# Editing an antibody against a Clostridioides difficile GerMN domain

The surface covered by this antibody Fv centred on a helix of a GerMN domain-containing protein from Clostridioides difficile. Acidic and greasy side chains lay together along the helix, with strands and loops on either side.

Target sequence: MYSFDVDKTDLIENKVDLNKIDENTLFEELQKLKVVPESAKLNSFTTKDIDGVKTGILDVSSDFTKSNLGSDAETLMLDSVARTYIKNMNVEQIKITVDGSNYESGHIVLEEGDYLK

Starting antibody: VH: DVQLQESGPSLVKPSQTLSLTCSVTGDSMKGQMISWIRKFPGNRLEYMGYVSFTELTSYNPSLKSRISITRDTSKNQYYLDLNSVTTEDTATYYCANGFLQYWGQGTLVTVSA VL: DIVLTQSPATLSVTPGNSVSLSCRASQSVRNNLHWYQQKSHESPRLLIKFASQSVSGIPSRFSGSGSGTDFTLSINSVETEDFGMYFCQQDYYSPNTFGGGTKLEIK

Predicted complex (target, then binder):
Amino acid sequence: MYSFDVDKTDLIENKVDLNKIDENTLFEELQKLKVVPESAKLNSFTTKDIDGVKTGILDVSSDFTKSNLGSDAETLMLDSVARTYIKNMNVEQIKITVDGSNYESGHIVLEEGDYLK
Amino acid sequence: DVQLQESGPSLVKPSQTLSLTCSVTGDSMKGQMISWIRKFPGNRLEYMGYVSFTELTSYNPSLKSRISITRDTSKNQYYLDLNSVTTEDTATYYCANGFLQYWGQGTLVTVSA
Amino acid sequence: DIVLTQSPATLSVTPGNSVSLSCRASQSVRNNLHWYQQKSHESPRLLIKFASQSVSGIPSRFSGSGSGTDFTLSINSVETEDFGMYFCQQDYYSPNTFGGGTKLEIK
């Protein structure tokens, strides 16, 4: 599990013992770590091969974008989420969408070709 | 205590690509979120862009067609490429961590024929 | 882009007196406003983060206040090592932007 520290501009690895490791338990643990807003929901997680790269497509609810972070801190939050799923879900990169559309929070816009590695 | 140092040419000709390296040393060796900033003559600062821990990039729209920020985590180095430079790109270039707490010493790049 | 307007452009002060530097944002940046000092031939130095939070190693005579669009850096009892350029910076909206700076000089 990865969380972030704004004061140090760093990702922090957290070793957490989970009885079951899947897309939902990871999402819930990220909420416990305050990386992801508690009001957010995971709509789906699917895997797809894009140009030979195993990709996790993480679709989240709109409350995911309402962390009240500035643009740079929100980037660290996205890094934490992506690194958590890459480490635990056997994928090489992550694409994050919001209710099926490209990620847009009012501070950060990810385009169709933007992947987190 | 992260330490950053810029390196690269001090003189670049117009229309060429300006290429700079930021070398990072210090405790947190898992990679960094690195920003590039430049200071023009006359003390105006411009934020150029960043590369994140997952290689997400964000660029100042004024530079988007010309700028590339990349990294090599095995060398703990971060790169700035600015294409098609003009004399207006003459500035002191800094790299800094993502929240601009630690800055390199800066390197003056002059664009002149 | 968020425009940060700093005033005054130049501020002359006798050491021992206190000063306030202004930064006004073109729209709310909440608390995502940071203050830097830059002396001649040096890199910028972070003084205050998130409008009012102290930074380790920075003298306590530096303090910040404000939120939203109006921000102030205060220097209580200015010392001779304090003169130089002061910049505000926001990171709430992309791209990050800097103010035009205030030059603090000895009177």

The heavy-chain loops lay over target D72, T75, L76 and D79 and reached the flanking V6 and T9. The light chain met the start of the helix, near S71, and the loop bearing H107. Antibody residues are marked HC (heavy chain) or LC (light chain), and unmarked residues belong to the target. Numbering is sequential along each chain and follows no antibody scheme.

The structures were all modelled, so every effect on binding is a prediction and none a measurement. Each step was compared with the parent, the best design up to that point.

## Step 1: HC Q32N

HC Q32, in CDR-H1, only grazed T9. Shortened to asparagine, it ranked worse, and the parent stayed. The new residue made no lasting contact, and neighbouring HC M33 lost its packing on L76, so the cost may have been indirect.

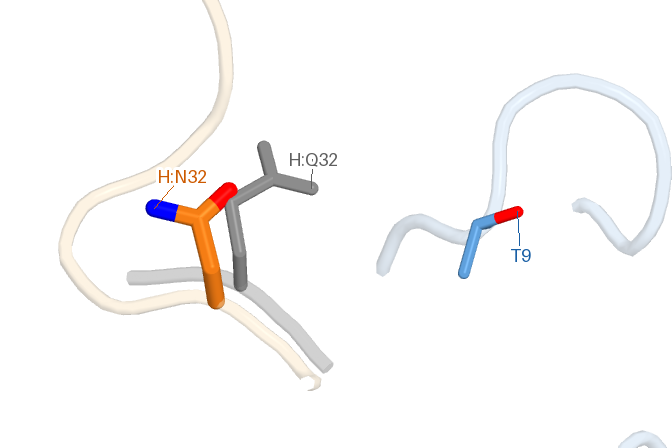
HC Q32N near target T9, with the old side chain gray, the new one orange and target residues blue. Each close-up shows one of several predicted models, with close polar atoms joined by dashes; only those that persist from model to model count as bonds in the text.

## Step 2: HC M33H and LC R30A

HC M33 lay against D72, T75 and L76, while LC R30 touched N68. The pair left predicted affinity about unchanged and was not kept. Histidine merely brushed T9, T75 and D79, and alanine had no steady partner. The contacts did not explain why losing that packing cost so little.

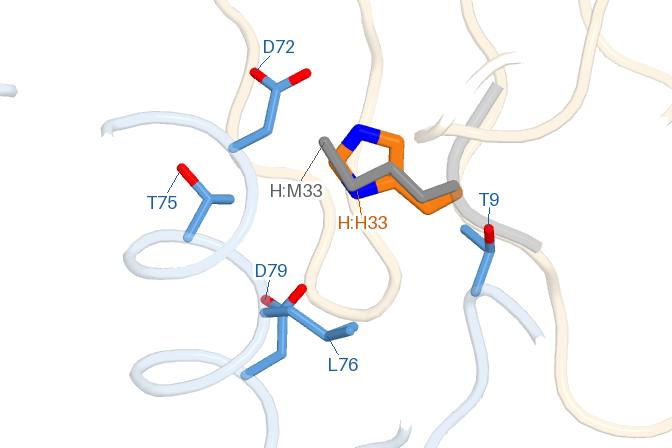
HC M33H with target T9, D72, T75, L76 and D79.

## Step 3: LC R30L

The arginine touching N68 was now changed alone. The design ranked level with the parent, which was retained. Leucine made no steady contact, suggesting that the N68 contact was dispensable.

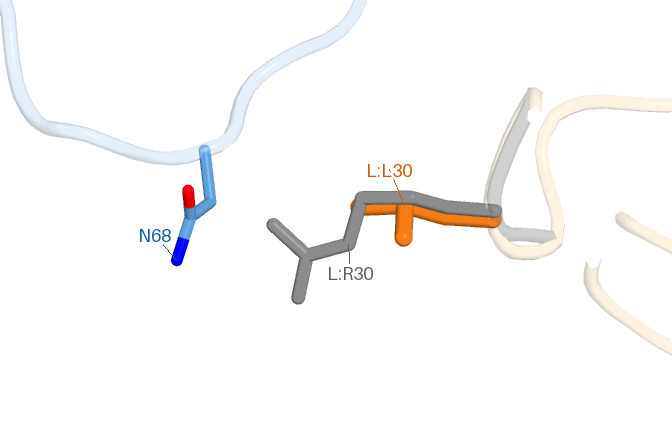
LC R30L beside target N68.

## Step 4: HC L56V

HC L56, in CDR-H2, rested on L110. Predicted affinity decreased with valine, and the edit was dropped. Valine touched L116 instead; being a carbon smaller, it probably filled this hydrophobic patch less well.

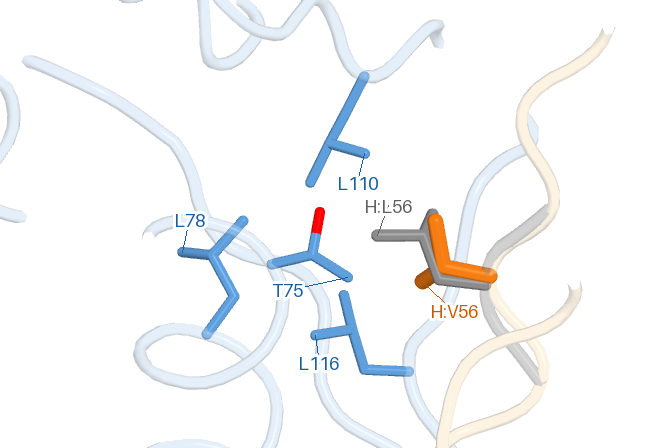
HC L56V among target T75, L78, L110 and L116.

## Step 5: LC Y93R

LC Y93, in CDR-L3, leaned on H107. Arginine was expected neither to help nor to hurt, so tyrosine stayed. The arginine packed on G106 and hydrogen-bonded to its backbone. Elsewhere, LC S94 bonded to H107, LC N96 bonded to S71, and HC L56 touched D114. New contacts can evidently appear without a net gain.

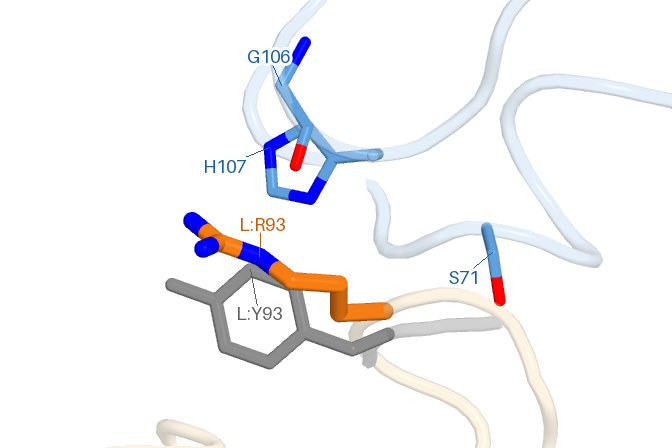
LC Y93R with target S71, G106 and H107.

## Step 6: HC F99L, LC Y92A and LC N96T

HC F99, in CDR-H3, nestled among V6, T9, D72, A73 and L76. LC Y92 covered G70 and H107, with backbone hydrogen bonds to S71 and H107, and LC N96 bonded to D72. Together the edits were predicted to destabilize the complex greatly, and they were discarded.

Leucine packed only on V6, with a backbone bond to T9. Alanine kept just the backbone bond to H107, and threonine lost D72. Stripping out both rings and a polar contact plausibly added up, though no single edit could be blamed.

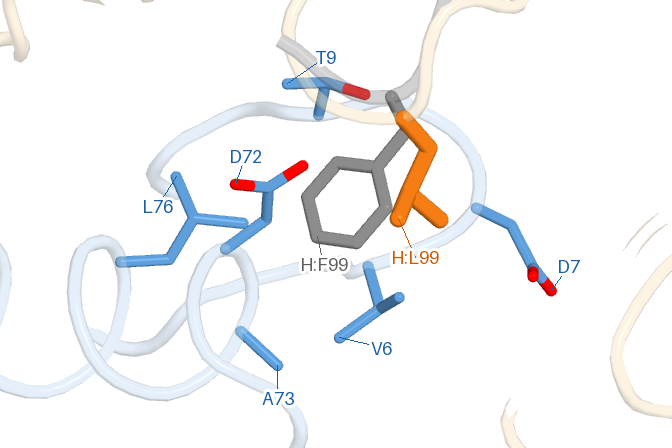
HC F99L with target V6, D7, T9, D72, A73 and L76.

## Step 7: HC Y50S, HC F99Y and LC Y93M

HC Y50 packed on T75 and hydrogen-bonded to it, HC F99 sat between V6 and the helix, and LC Y93 touched H107. This combination ranked about the same and was not adopted.

Serine lost T75, methionine skimmed the target, and HC Y99 held V6 and T9 but not the helix. The salt bridge from LC K49 to D7 disappeared, while LC S94 gained a backbone bond to H107. Either the lost contacts mattered little or the changes offset one another.

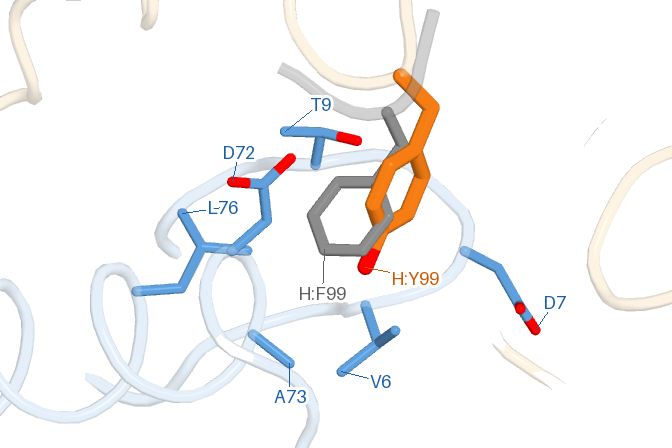
HC F99Y with target V6, D7, T9, D72, A73 and L76.

## Step 8: HC F53N and LC Y92T

HC F53 spanned T9, D10, L11, L76 and D79, its backbone bonded to D79 and R83. LC Y92 covered G70 and H107. The variant ranked far lower and was set aside.

Asparagine added a hydrogen bond to R83 but gave up T9, D10 and L76. Threonine scarcely reached the target, and HC T54 lost its backbone bond to D79. A new polar contact apparently could not repay the loss of broad aromatic surfaces.

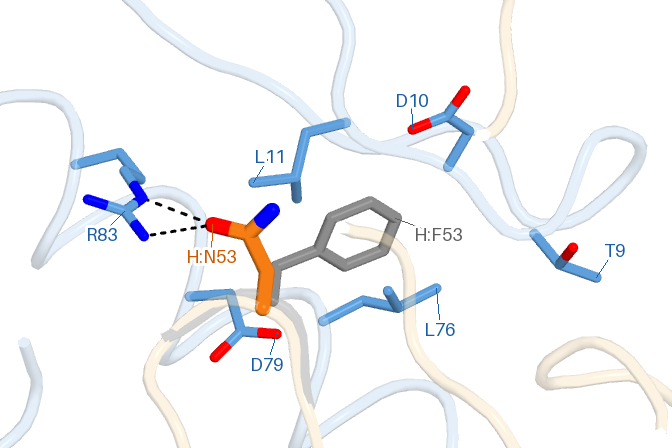
HC F53N with target T9, D10, L11, L76, D79 and R83.

## Step 9: HC S28T, HC L56I and LC R30G

HC S28 had no steady partner, HC L56 rested on L110, and LC R30 touched N68. Predicted affinity increased, and this design became the parent.

Neither the threonine nor the glycine engaged the target, but isoleucine packed on T75, L78 and L116. It branches close to the backbone like valine while keeping leucine's size, which may suit this patch. That made it the likeliest contributor, although it was not tested alone.

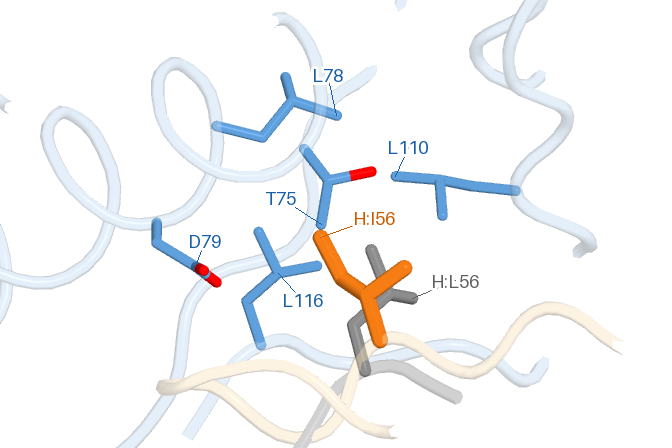
HC L56I with target T75, L78, D79, L110 and L116.

## Step 10: HC I56L and HC F99Q

HC I56 lay on T75, L78 and L116, and HC F99 still bridged V6, T9 and the helix. These edits were expected to hurt and were not carried forward.

Leucine went back to L110, and glutamine turned to D7, keeping the backbone bond to T9. HC M33 lost D72 and LC K49 lost D7, although HC K64 gained a salt bridge with E111. Poorer hydrophobic packing at either edited site could explain the decline.

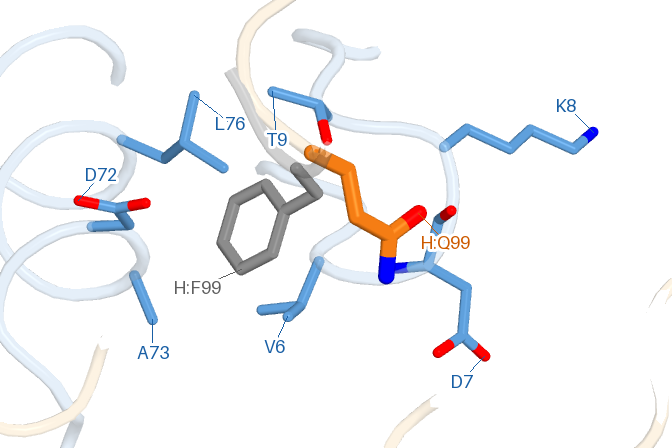
HC F99Q with target V6, D7, K8, T9, D72, A73 and L76.

## Step 11: HC S52Y

The small hydroxyl side chain of HC S52 hydrogen-bonded to D79. With tyrosine there, the design ranked far worse and was dropped. The modelled complex was too uncertain for its contacts to be read. Most likely the ring found no room so close to the helix.

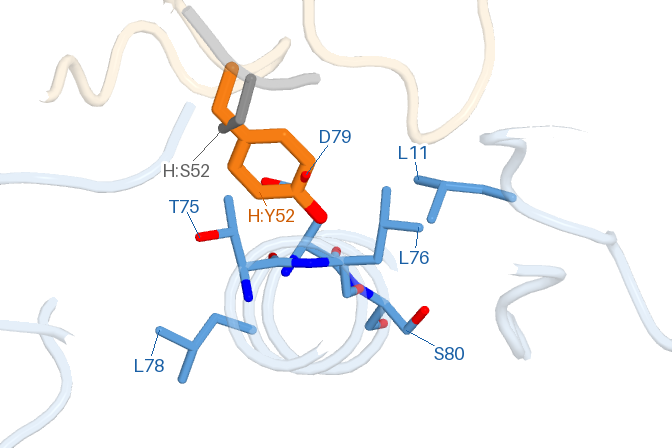
HC S52Y laid onto the parent's pose, with target L11, T75, L76, L78, D79 and S80.

## Step 12: LC D91N

LC D91 bonded to S71 through its backbone and packed on D72, putting two negative charges close together. Asparagine was predicted to stabilize the complex and was carried into the new parent.

It still packed on D72 and now hydrogen-bonded to it. An amide has nearly the shape of a carboxylate but can donate hydrogen bonds, so the edit probably turned repulsion into attraction. Its S71 bonds lapsed, but LC S94 picked up S71, HC N97 bonded to T9, and HC K30 formed a salt bridge with D10.

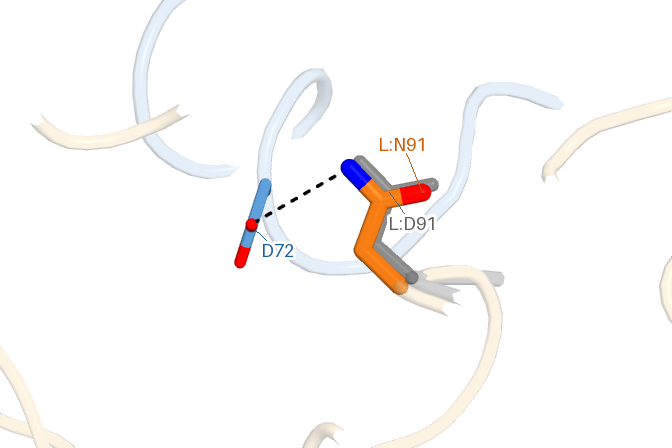
LC D91N beside target D72.

## Step 13: HC M33I and LC Y92S

In this parent, HC M33 touched T9, D72, T75 and L76. LC Y92 bonded to N68 and packed on L69, G70 and H107. The pair ranked lower, leaving the parent in place.

Isoleucine kept the helix contacts, whereas serine retained only backbone bonds to S71 and H107. HC K30 lost D10 and R83, and HC N97 lost T9, despite new contacts from HC K64 and LC N91. The missing ring was a plausible cause, but was not isolated.

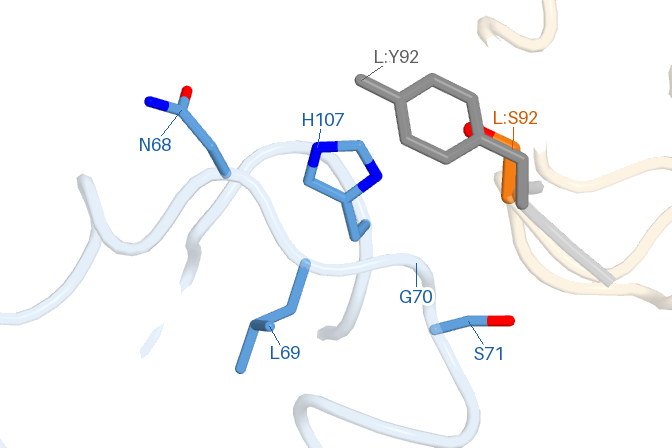
LC Y92S with target N68, L69, G70, S71 and H107.

## Step 14: HC T54F and LC Y92D

HC T54 bonded to D79 through both side chain and backbone, packed on L116 and K117, and paired with the K117 backbone. LC Y92 lay across L69, G70 and H107. Predicted affinity decreased sharply, and both edits were discarded.

No reliable binding pose emerged. Phenylalanine removed a hydroxyl and may have crowded the D79 site, while aspartate replaced a ring with negative charge near an acidic helix. Either could have been responsible.

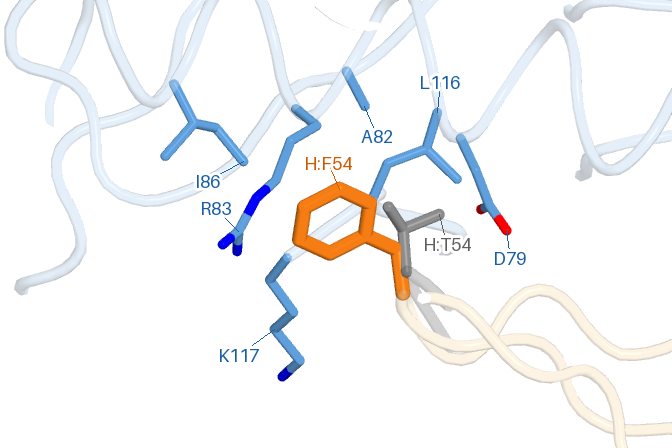
HC T54F with target D79, A82, R83, I86, L116 and K117.

## Step 15: HC T28S and HC Q101K

HC T28 made no lasting contact, and HC Q101 only brushed D7. The ranking hardly moved, so the parent stood. Neither replacement held the target: placing lysine near D7 did not produce a salt bridge. The result also hinted that HC S28T had contributed little in step 9.

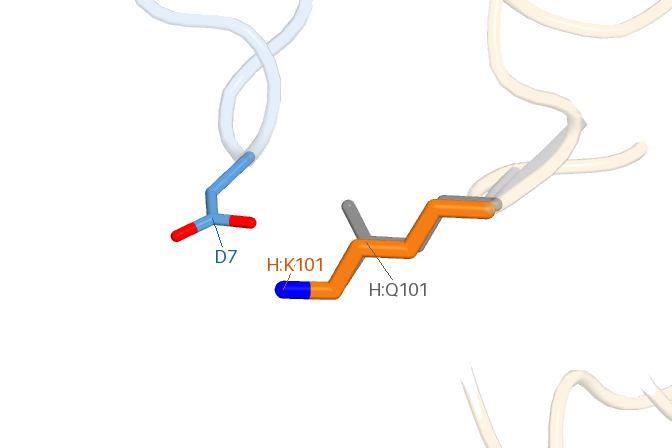
HC Q101K near target D7.

## Step 16: HC M29S and HC M33W

HC M29 had no steady target contact, while HC M33 touched T9, D72, T75 and L76. The variant ranked higher and took over as parent.

Serine stayed off the target, and tryptophan packed on D72, T75 and L76. HC E55 gained a salt bridge with K117, HC T54 reached R83, and LC N91 made a backbone bond with D72. HC N97, HC F99 and LC S94 each gave up a contact. The broad indole may have covered the helix better, though the serine could also have helped by reshaping the loop.

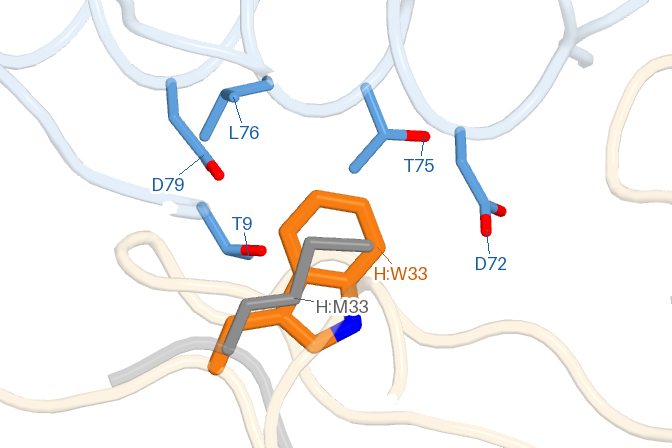
HC M33W with target T9, D72, T75, L76 and D79.

## Step 17: HC S52N and HC G98D

HC S52 bonded to D79, and HC G98 lightly touched T9 and D72. The edits were expected to hurt severely and were not kept.

Asparagine preserved the D79 bond and aspartate packed on T9, but HC K30 lost its D10 salt bridge and its contacts with L11 and R83. New bonds from HC K64 and LC N91 evidently did not compensate. Extra bulk at either site, or another acid near D72, may have strained the fit.

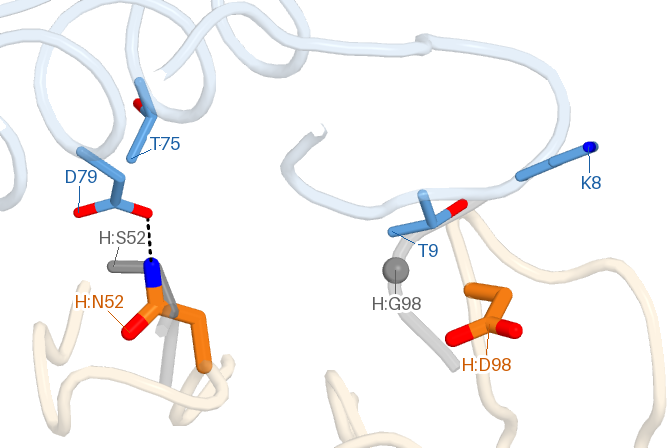
HC S52N and HC G98D with target K8, T9, T75 and D79.

## The resulting design

The best design came from step 16. It carried HC S28T, M29S, M33W and L56I with LC R30G and D91N, ranked far better than the start, and had a confidently modelled interface.

Final antibody: VH: DVQLQESGPSLVKPSQTLSLTCSVTGDTSKGQWISWIRKFPGNRLEYMGYVSFTEITSYNPSLKSRISITRDTSKNQYYLDLNSVTTEDTATYYCANGFLQYWGQGTLVTVSA VL: DIVLTQSPATLSVTPGNSVSLSCRASQSVGNNLHWYQQKSHESPRLLIKFASQSVSGIPSRFSGSGSGTDFTLSINSVETEDFGMYFCQQNYYSPNTFGGGTKLEIK

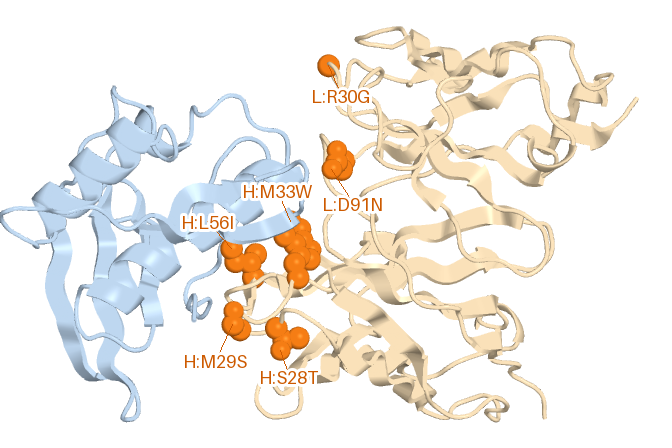
The whole final complex, with the target pale blue, the binder pale orange and side chains that differ from the start as orange spheres.

## What this target wants

The predictions favored neutral hydrogen-bond donors facing the helix's aspartates: LC N91 and LC N96 at D72, and the small HC S52 and HC T54 at D79. Of these, LC N91 had the clearest support, from an improvement made by that edit alone.

Around them, the models favored broad hydrophobic cover. HC W33 lay on D72, T75 and L76, HC F53 spanned T9, L11 and L76, and HC I56 filled the patch by L78, L110 and L116. Rings at HC 99, against V6 and T9, and LC 92, over G70 and H107, also appeared valuable, although that evidence came from combined edits. HC K30 and HC E55 added salt bridges to D10 and K117 at the rim, while LC 30 and LC 93 tolerated change.

The predictions argued against acids near D72, added bulk at HC 52 or HC 54, shorter side chains at HC 32 or HC 56, and trading the rings at HC 53, HC 99 or LC 92 for smaller or nonaromatic residues.